The target is an HNH endonuclease signature motif containing protein from Intrasporangiaceae: MNTYAPLNEPSRLWDRVDLDGDCWVWLGPVNQSGYGHLRRFGYVHRLAWELLRGPILDGMTVDHLCRNRICVRPDHLELVSRAENVRRENAARDRCPQGHVYDAANTYVYKKKRGCRTCRAAQSRRSARASDHGGGAS

The starting design is a 70-residue minibinder: SPEEFFKRQLKYLAPYFSDEEVEQFKKELEQFKKEVEKSKYSGKELMDLLAKFIKEFLKKRKKKREKEKQ

The target's site combines nonpolar side chains (Pro10, Trp14, Leu19, Trp24, Leu51, Leu52) with charged ones (Glu9, Arg53, Arg73, Asp75). The binder meets it with helices 1 and 3. All structures here, and the binding outcomes drawn from them, are computed rather than measured. Each candidate changes only the binder and is compared with the parent sequence, the best design so far.

The first candidate combines p.Phe5Leu and p.Lys44Pro. Phe5 rests on target Leu52, while Lys44 forms a salt bridge with target Asp22 and touches Arg73. The modelled interface improves, and this becomes the parent sequence. Leu5 keeps the Leu52 contact, Pro44 meets target Asp75, and binder Lys52 reaches target Leu19. Proline, often tolerated in a helix's first turn, may steady helix 3.

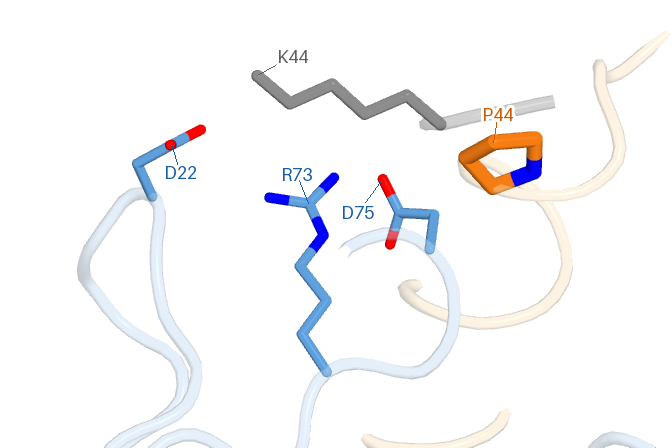
The p.Lys44Pro change near target Asp22, Arg73 and Asp75, with the old side chain gray, the new one orange and target residues blue. Each close-up shows one of several predicted models, with close polar atoms joined by dashes; the text counts only contacts that most of the models share.

Next come p.Arg8Tyr, p.Pro44Arg, p.Lys55Tyr and p.Leu58Ile. On the target, Arg8 touches Leu51 and Gly54, Pro44 touches Asp75, and Leu58 touches Ser11 and Trp14; Lys55 hydrogen-bonds to the backbone of Trp14 and Val17. The candidate comes out far behind in the prediction, with no reliable pose. Losing lysine's backbone bonds is one possible cause.

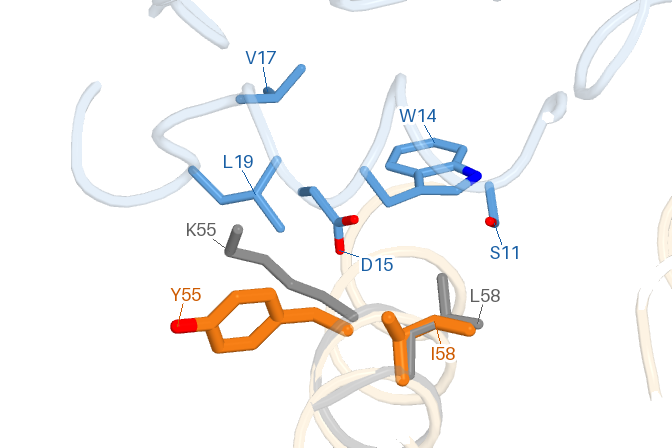
The p.Lys55Tyr and p.Leu58Ile changes, overlaid on the parent pose near target Ser11, Trp14 and Val17.

Another candidate carries p.Tyr12Leu, p.Tyr16Leu, p.Leu58Tyr and p.Arg61Glu. The old residues contact, respectively, target Leu51, Glu9 and Pro10, Ser11 and Trp14, and Glu9 through a salt bridge. The predicted effect is strongly negative, and the binder's placement is uncertain. Glu61 could repel target Glu9, though any of these changes might contribute.

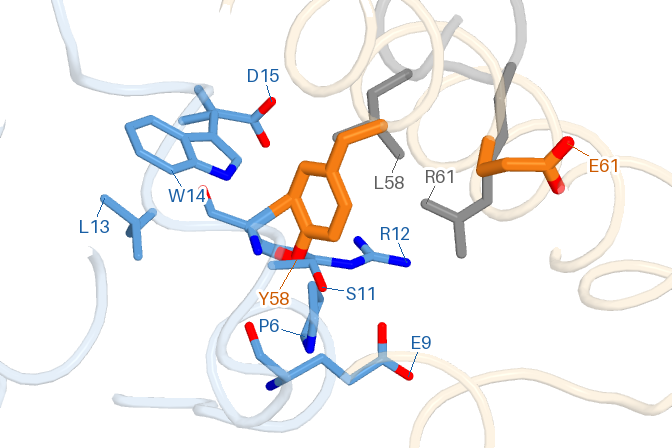
The p.Leu58Tyr and p.Arg61Glu changes near target Glu9, Ser11 and Trp14.

With p.Leu5Phe and p.Lys52Arg, the residues touching target Leu52 and Leu19, respectively, grow larger. The pair is predicted to impair binding. Both contacts persist and Arg52 hydrogen-bonds to the Leu19 backbone, but binder Ala51 loses touch with Leu19. The added bond may come at the expense of close packing.

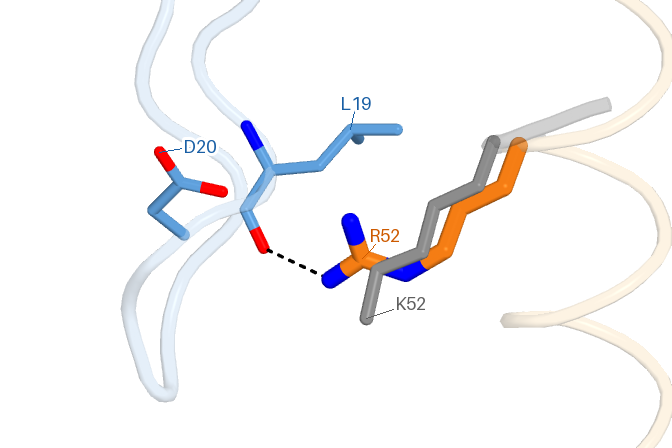
The p.Lys52Arg change beside target Leu19 and Asp20.

The changes p.Lys55Gly and p.Arg61His replace the lysine bonded to the target backbone and the arginine paired with target Glu9. The modelled interface deteriorates. In a different pose, Gly55 only grazes target Leu19 and Trp24, and His61 has no stable partner. The lost polar links probably helped position helix 3.

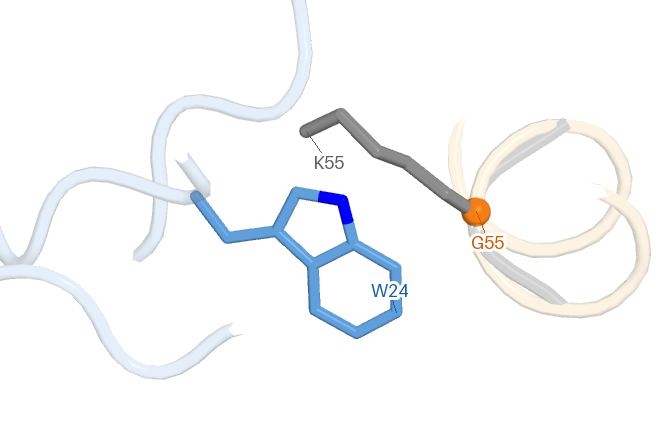
The p.Lys55Gly change near target Trp24, with the old binder overlaid on the new pose.

The next candidate brings p.Tyr12Ile, p.Phe17Leu, p.Glu20Lys and p.Gly43Glu. Only Tyr12 has a steady target contact, with Leu51. This set comes out ahead in the prediction and becomes the parent sequence. Ile12 retains that contact, Glu43 forms a salt bridge with target Arg53, and binder Leu13 gains target Pro10. The new charge pair plausibly helps, but is not tested alone.

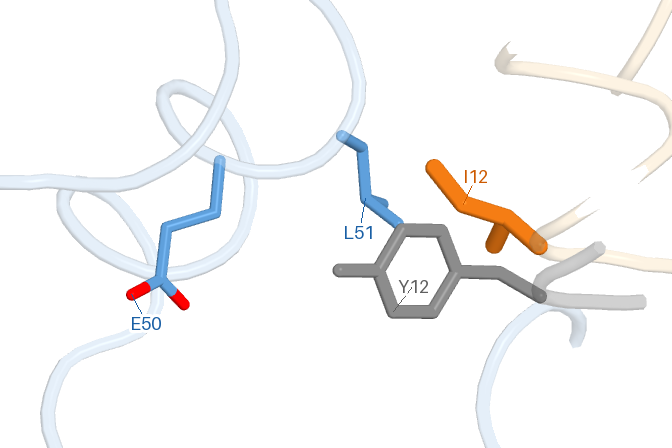
The p.Tyr12Ile change beside target Glu50 and Leu51.

Now consider p.Arg8Gln and p.Ala51Asn. Arg8 lies against target Gly54, and Ala51 nestles among target Trp14, Leu19 and Trp24. The pair is predicted to be very harmful, and no dependable pose emerges. A larger, polar amide probably fits poorly in that nonpolar hollow.

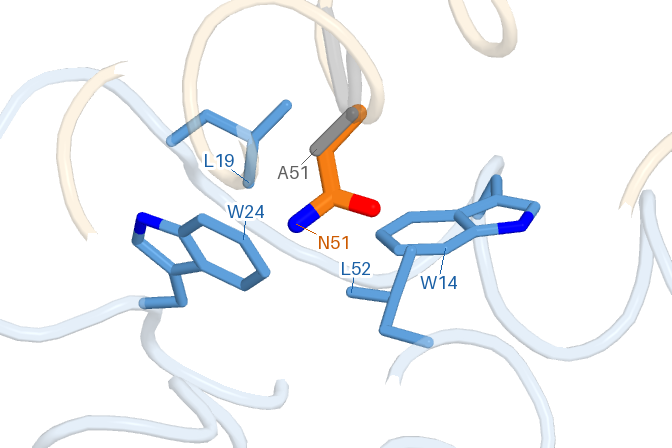
The p.Ala51Asn change, overlaid on the parent pose among target Trp14, Leu19 and Trp24.

In p.Asp48Val with p.Arg61Met, the aspartate being replaced hydrogen-bonds to target Trp24, while the arginine now only brushes target Asn8 and Ser11. The modelled interface deteriorates sharply. Val48 still touches Trp24 but cannot accept its hydrogen bond, Met61 skims target Leu7, and binder Glu43 loses its salt bridge. Nonpolar contact seems a poor substitute for those polar links.

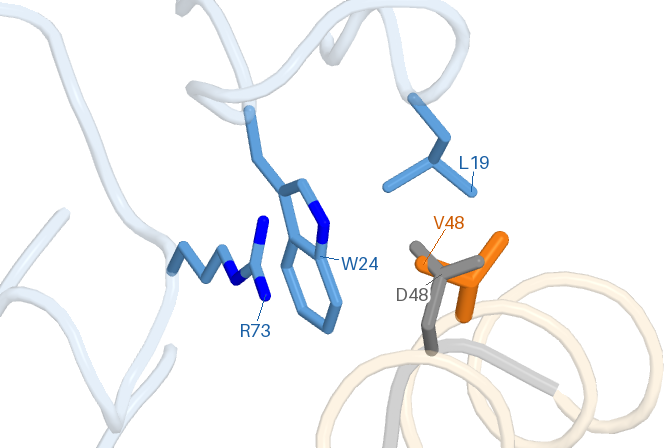
The p.Asp48Val change near target Leu19, Trp24 and Arg73.

A further candidate joins p.Leu13Ile, p.Asp48Met, p.Ala51Ser and p.Arg61Lys. On the target, Leu13 touches Pro10, Asp48 bonds to Trp24, Ala51 fills the hollow, and Arg61 makes only glancing contact. The prediction puts it far behind, without a settled pose. Removing the Trp24 bond while burying a hydroxyl nearby may be responsible.

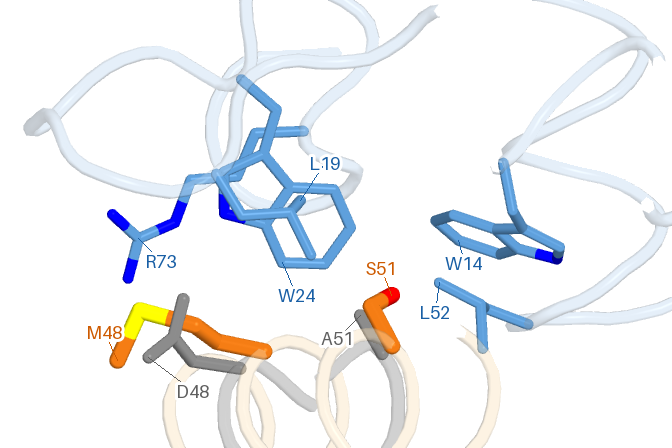
The p.Ala51Ser and p.Asp48Met changes, overlaid on the parent pose near target Trp14, Leu19 and Trp24.

The pair p.Tyr16Trp and p.Asp48Gln alters the ring lying on target Leu7, Glu9 and Pro10, and the hydrogen-bond partner of target Trp24. It is predicted to impair binding severely. The binder sits differently, with Trp16 on target Ser11 and Arg12 and Gln48 on target Asp75. The larger side chains may not fit the earlier arrangement.

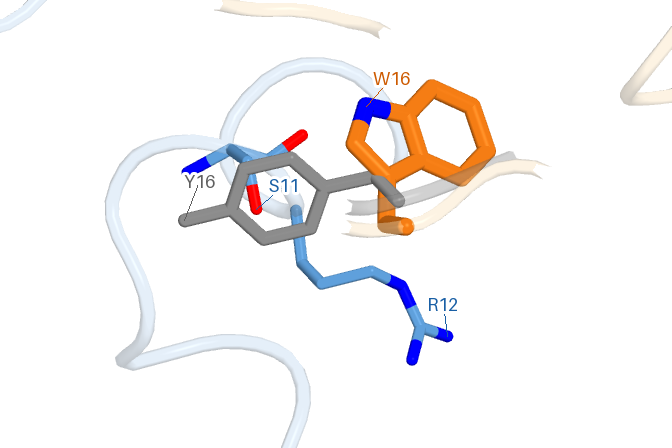
The p.Tyr16Trp change near target Ser11 and Arg12, with the old binder overlaid on the new pose.

Helix 3 then receives p.Leu50Asp, p.Ala51Leu, p.Lys55Ile and p.Leu58Lys. Leu50 grazes target Leu52, and the other three all contact target Trp14. The predicted effect is heavily negative, with no credible placement. Crowding the hollow, losing backbone bonds and charging nonpolar positions could each contribute.

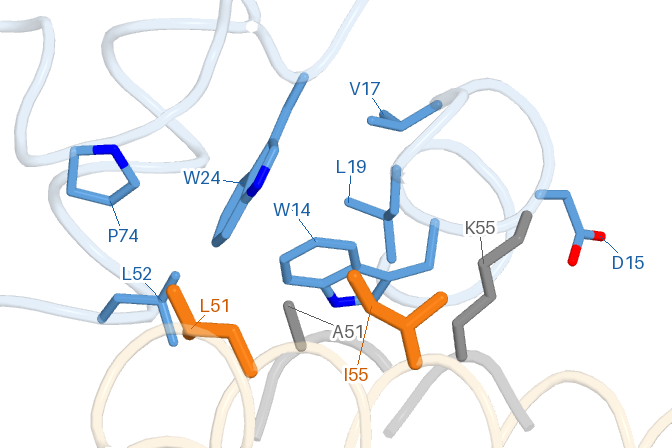
The p.Ala51Leu and p.Lys55Ile changes, overlaid on the parent pose near target Trp14, Val17, Leu19 and Trp24.

Next are p.Met47Gln and p.Lys52Tyr. Met47 lies across target Leu52 and Arg53, and Lys52 leans on target Leu19. This candidate falls far behind in the prediction and finds no clear pose. Glutamine may be too polar for its patch, or tyrosine too bulky beside Leu19.

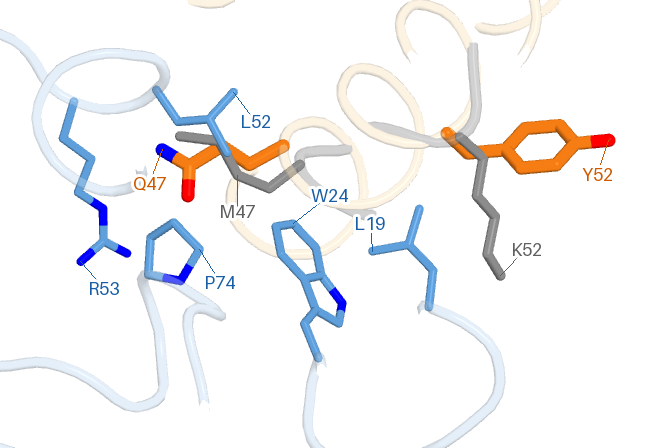
The p.Met47Gln and p.Lys52Tyr changes, overlaid on the parent pose near target Leu19, Leu52 and Arg53.

With p.Ala51Met and p.Arg61Val, the alanine among target Trp14, Leu19 and Trp24 is replaced, along with the lightly engaged arginine. A large loss of binding is predicted, and the pose is unresolved. Methionine is nonpolar, so the hollow may simply lack room for anything beyond alanine.

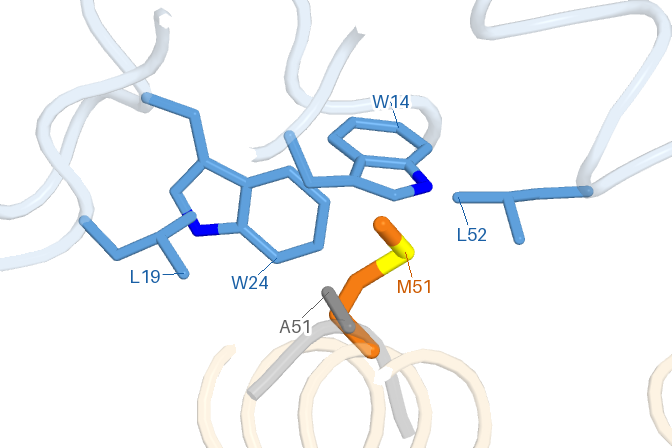
The p.Ala51Met change among target Trp14, Leu19, Trp24 and Leu52.

The following candidate pairs p.Met47Phe, on target Leu52 and Arg53, with p.Arg61Thr, near target Asn8 and Ser11. The modelled interface deteriorates. Phe47 adds contacts with target Trp24 and Pro74, but binder Asp48 stops packing against Trp24, and Thr61 has no lasting contact. The ring may gain ground by displacing its neighbor.

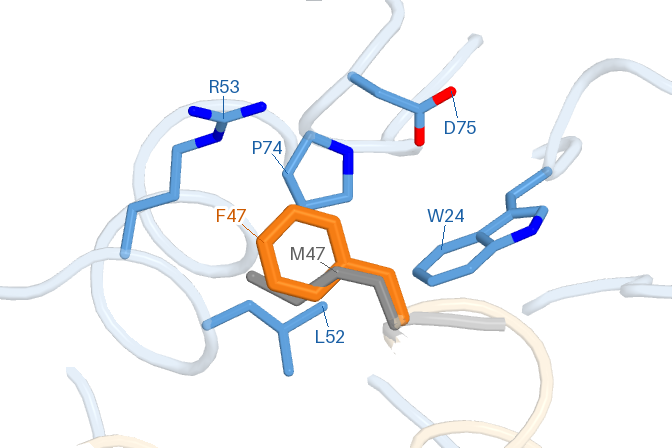
The p.Met47Phe change near target Trp24, Leu52, Arg53 and Pro74.

Aromatic rings enter through p.Leu50Phe and p.Lys55Tyr. Leu50 just reaches target Leu52, whereas Lys55 bonds to the target backbone and lies along Trp14 and Leu19. The changes are predicted to be highly harmful, leaving no trustworthy pose. Tyrosine probably cannot reproduce the bonds of lysine's amino group.

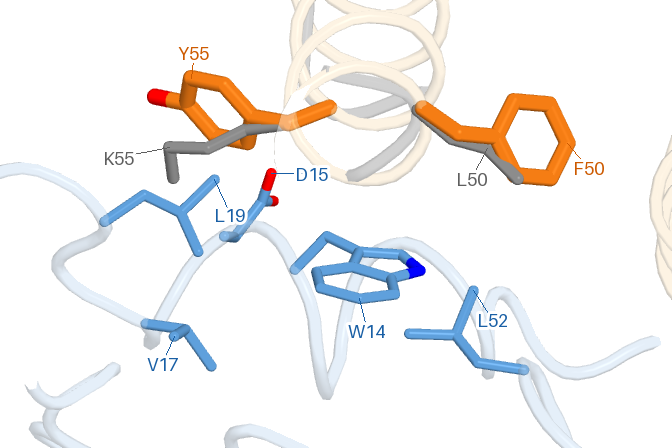
The p.Lys55Tyr and p.Leu50Phe changes, overlaid on the parent pose near target Trp14, Val17 and Leu52.

On helix 1, p.Leu13Met and p.Tyr16Val replace two residues touching target Pro10; the tyrosine also meets target Leu7 and Glu9. The modelled interface improves greatly, making this the parent sequence. Met13 and Val16 stay on Pro10, Val16 keeps Glu9, and binder Ile12 now reaches Pro10 too. Flexible methionine and compact valine may together let the helix close around the proline ring.

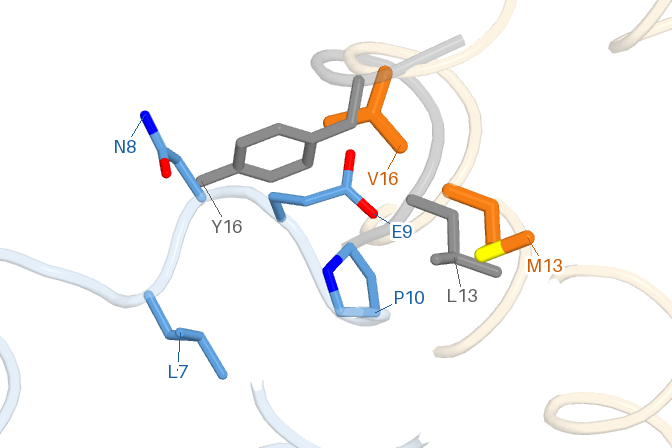
The p.Tyr16Val and p.Leu13Met changes near target Leu7, Glu9 and Pro10.

Then come p.Gln9Ile and p.Lys52Tyr. Gln9 hydrogen-bonds to the backbone of target Leu51, and Lys52 rests on target Leu19. The predicted effect is strongly negative, with no convincing pose. Isoleucine's side chain cannot make that bond, though Tyr52, already seen in a losing candidate, may share the blame.

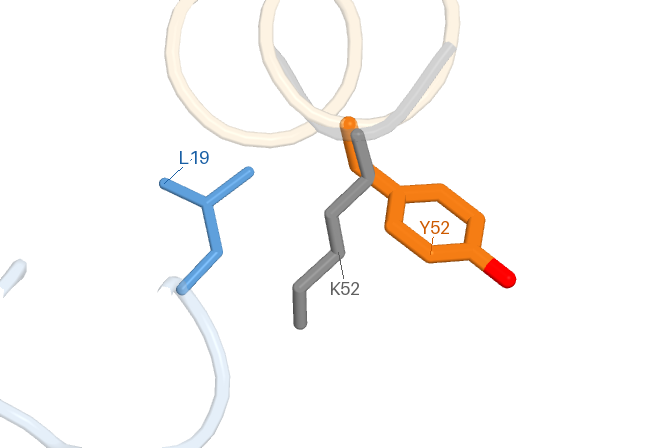
The p.Lys52Tyr change, overlaid on the parent pose beside target Leu19.

In p.Val16Gly with p.Lys62Asp, the outgoing valine touches target Glu9 and Pro10, and the lysine grazes target Asp15. The candidate comes out far behind in the prediction. The pose shifts: Gly16 makes a backbone hydrogen bond with target Ser11, while binder Arg8, Gln9 and Ile12 lose contacts. Without a side chain at 16, helix 1 may slip.

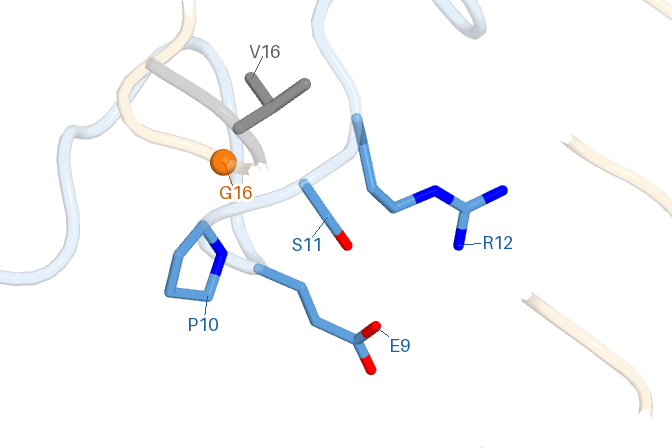
The p.Val16Gly change near target Glu9, Pro10 and Ser11, with the old binder overlaid on the new pose.

Another candidate combines p.Ile12Val and p.Lys55Leu. Ile12 spans target Pro10 and Leu51, and Lys55 bonds to the backbone of target Trp14 and Val17. The pair is predicted to impair binding greatly, and placement is again uncertain. Valine has less reach, and leucine cannot supply those bonds; either could matter.

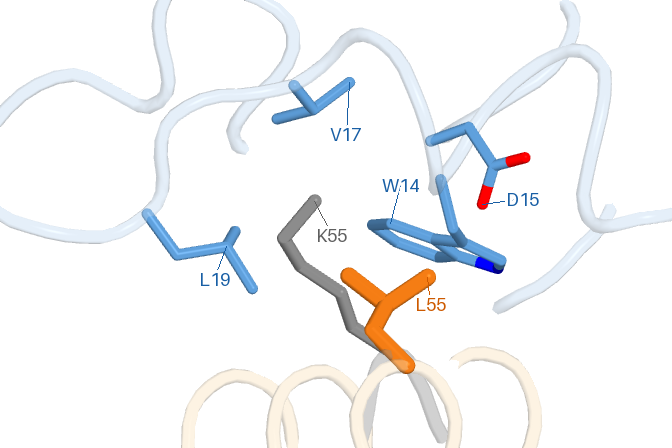
The p.Lys55Leu change, overlaid on the parent pose near target Trp14, Val17 and Leu19.

The best design overall carries p.Phe5Leu, p.Tyr12Ile, p.Leu13Met, p.Tyr16Val, p.Phe17Leu, p.Glu20Lys, p.Gly43Glu and p.Lys44Pro. It has a confidently modelled interface and is predicted to bind far better than the starting design: SPEELFKRQLKIMAPVLSDKEVEQFKKELEQFKKEVEKSKYSEPELMDLLAKFIKEFLKKRKKKREKEKQ

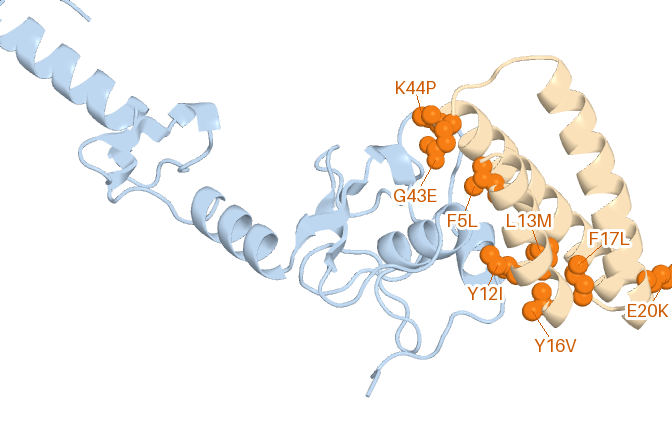
The final complex, with the target pale blue, the binder pale orange and side chains that differ from the start as orange spheres.

Because changes always came in groups, lessons for single positions are inferences. On helix 1, the predictions favor the nonpolar trio Ile12, Met13 and Val16 around target Pro10, with Gln9 bonding to the backbone of target Leu51. On helix 3, they favor tiny Ala51 among target Trp14, Leu19 and Trp24, supported by Ile54 and Leu58 on Trp14, flexible Met47 on target Leu52, and Lys52 on Leu19.

The favored polar links join binder Lys55 to the backbone of target Trp14 and Val17, binder Asp48 to target Trp24, binder Glu43 to target Arg53, and binder Arg61 to target Glu9. The predictions argue against enlarging Ala51, replacing Lys55 or Asp48, putting glycine or tryptophan at 16, and adding bulk at 47 or 52 merely to gain contacts.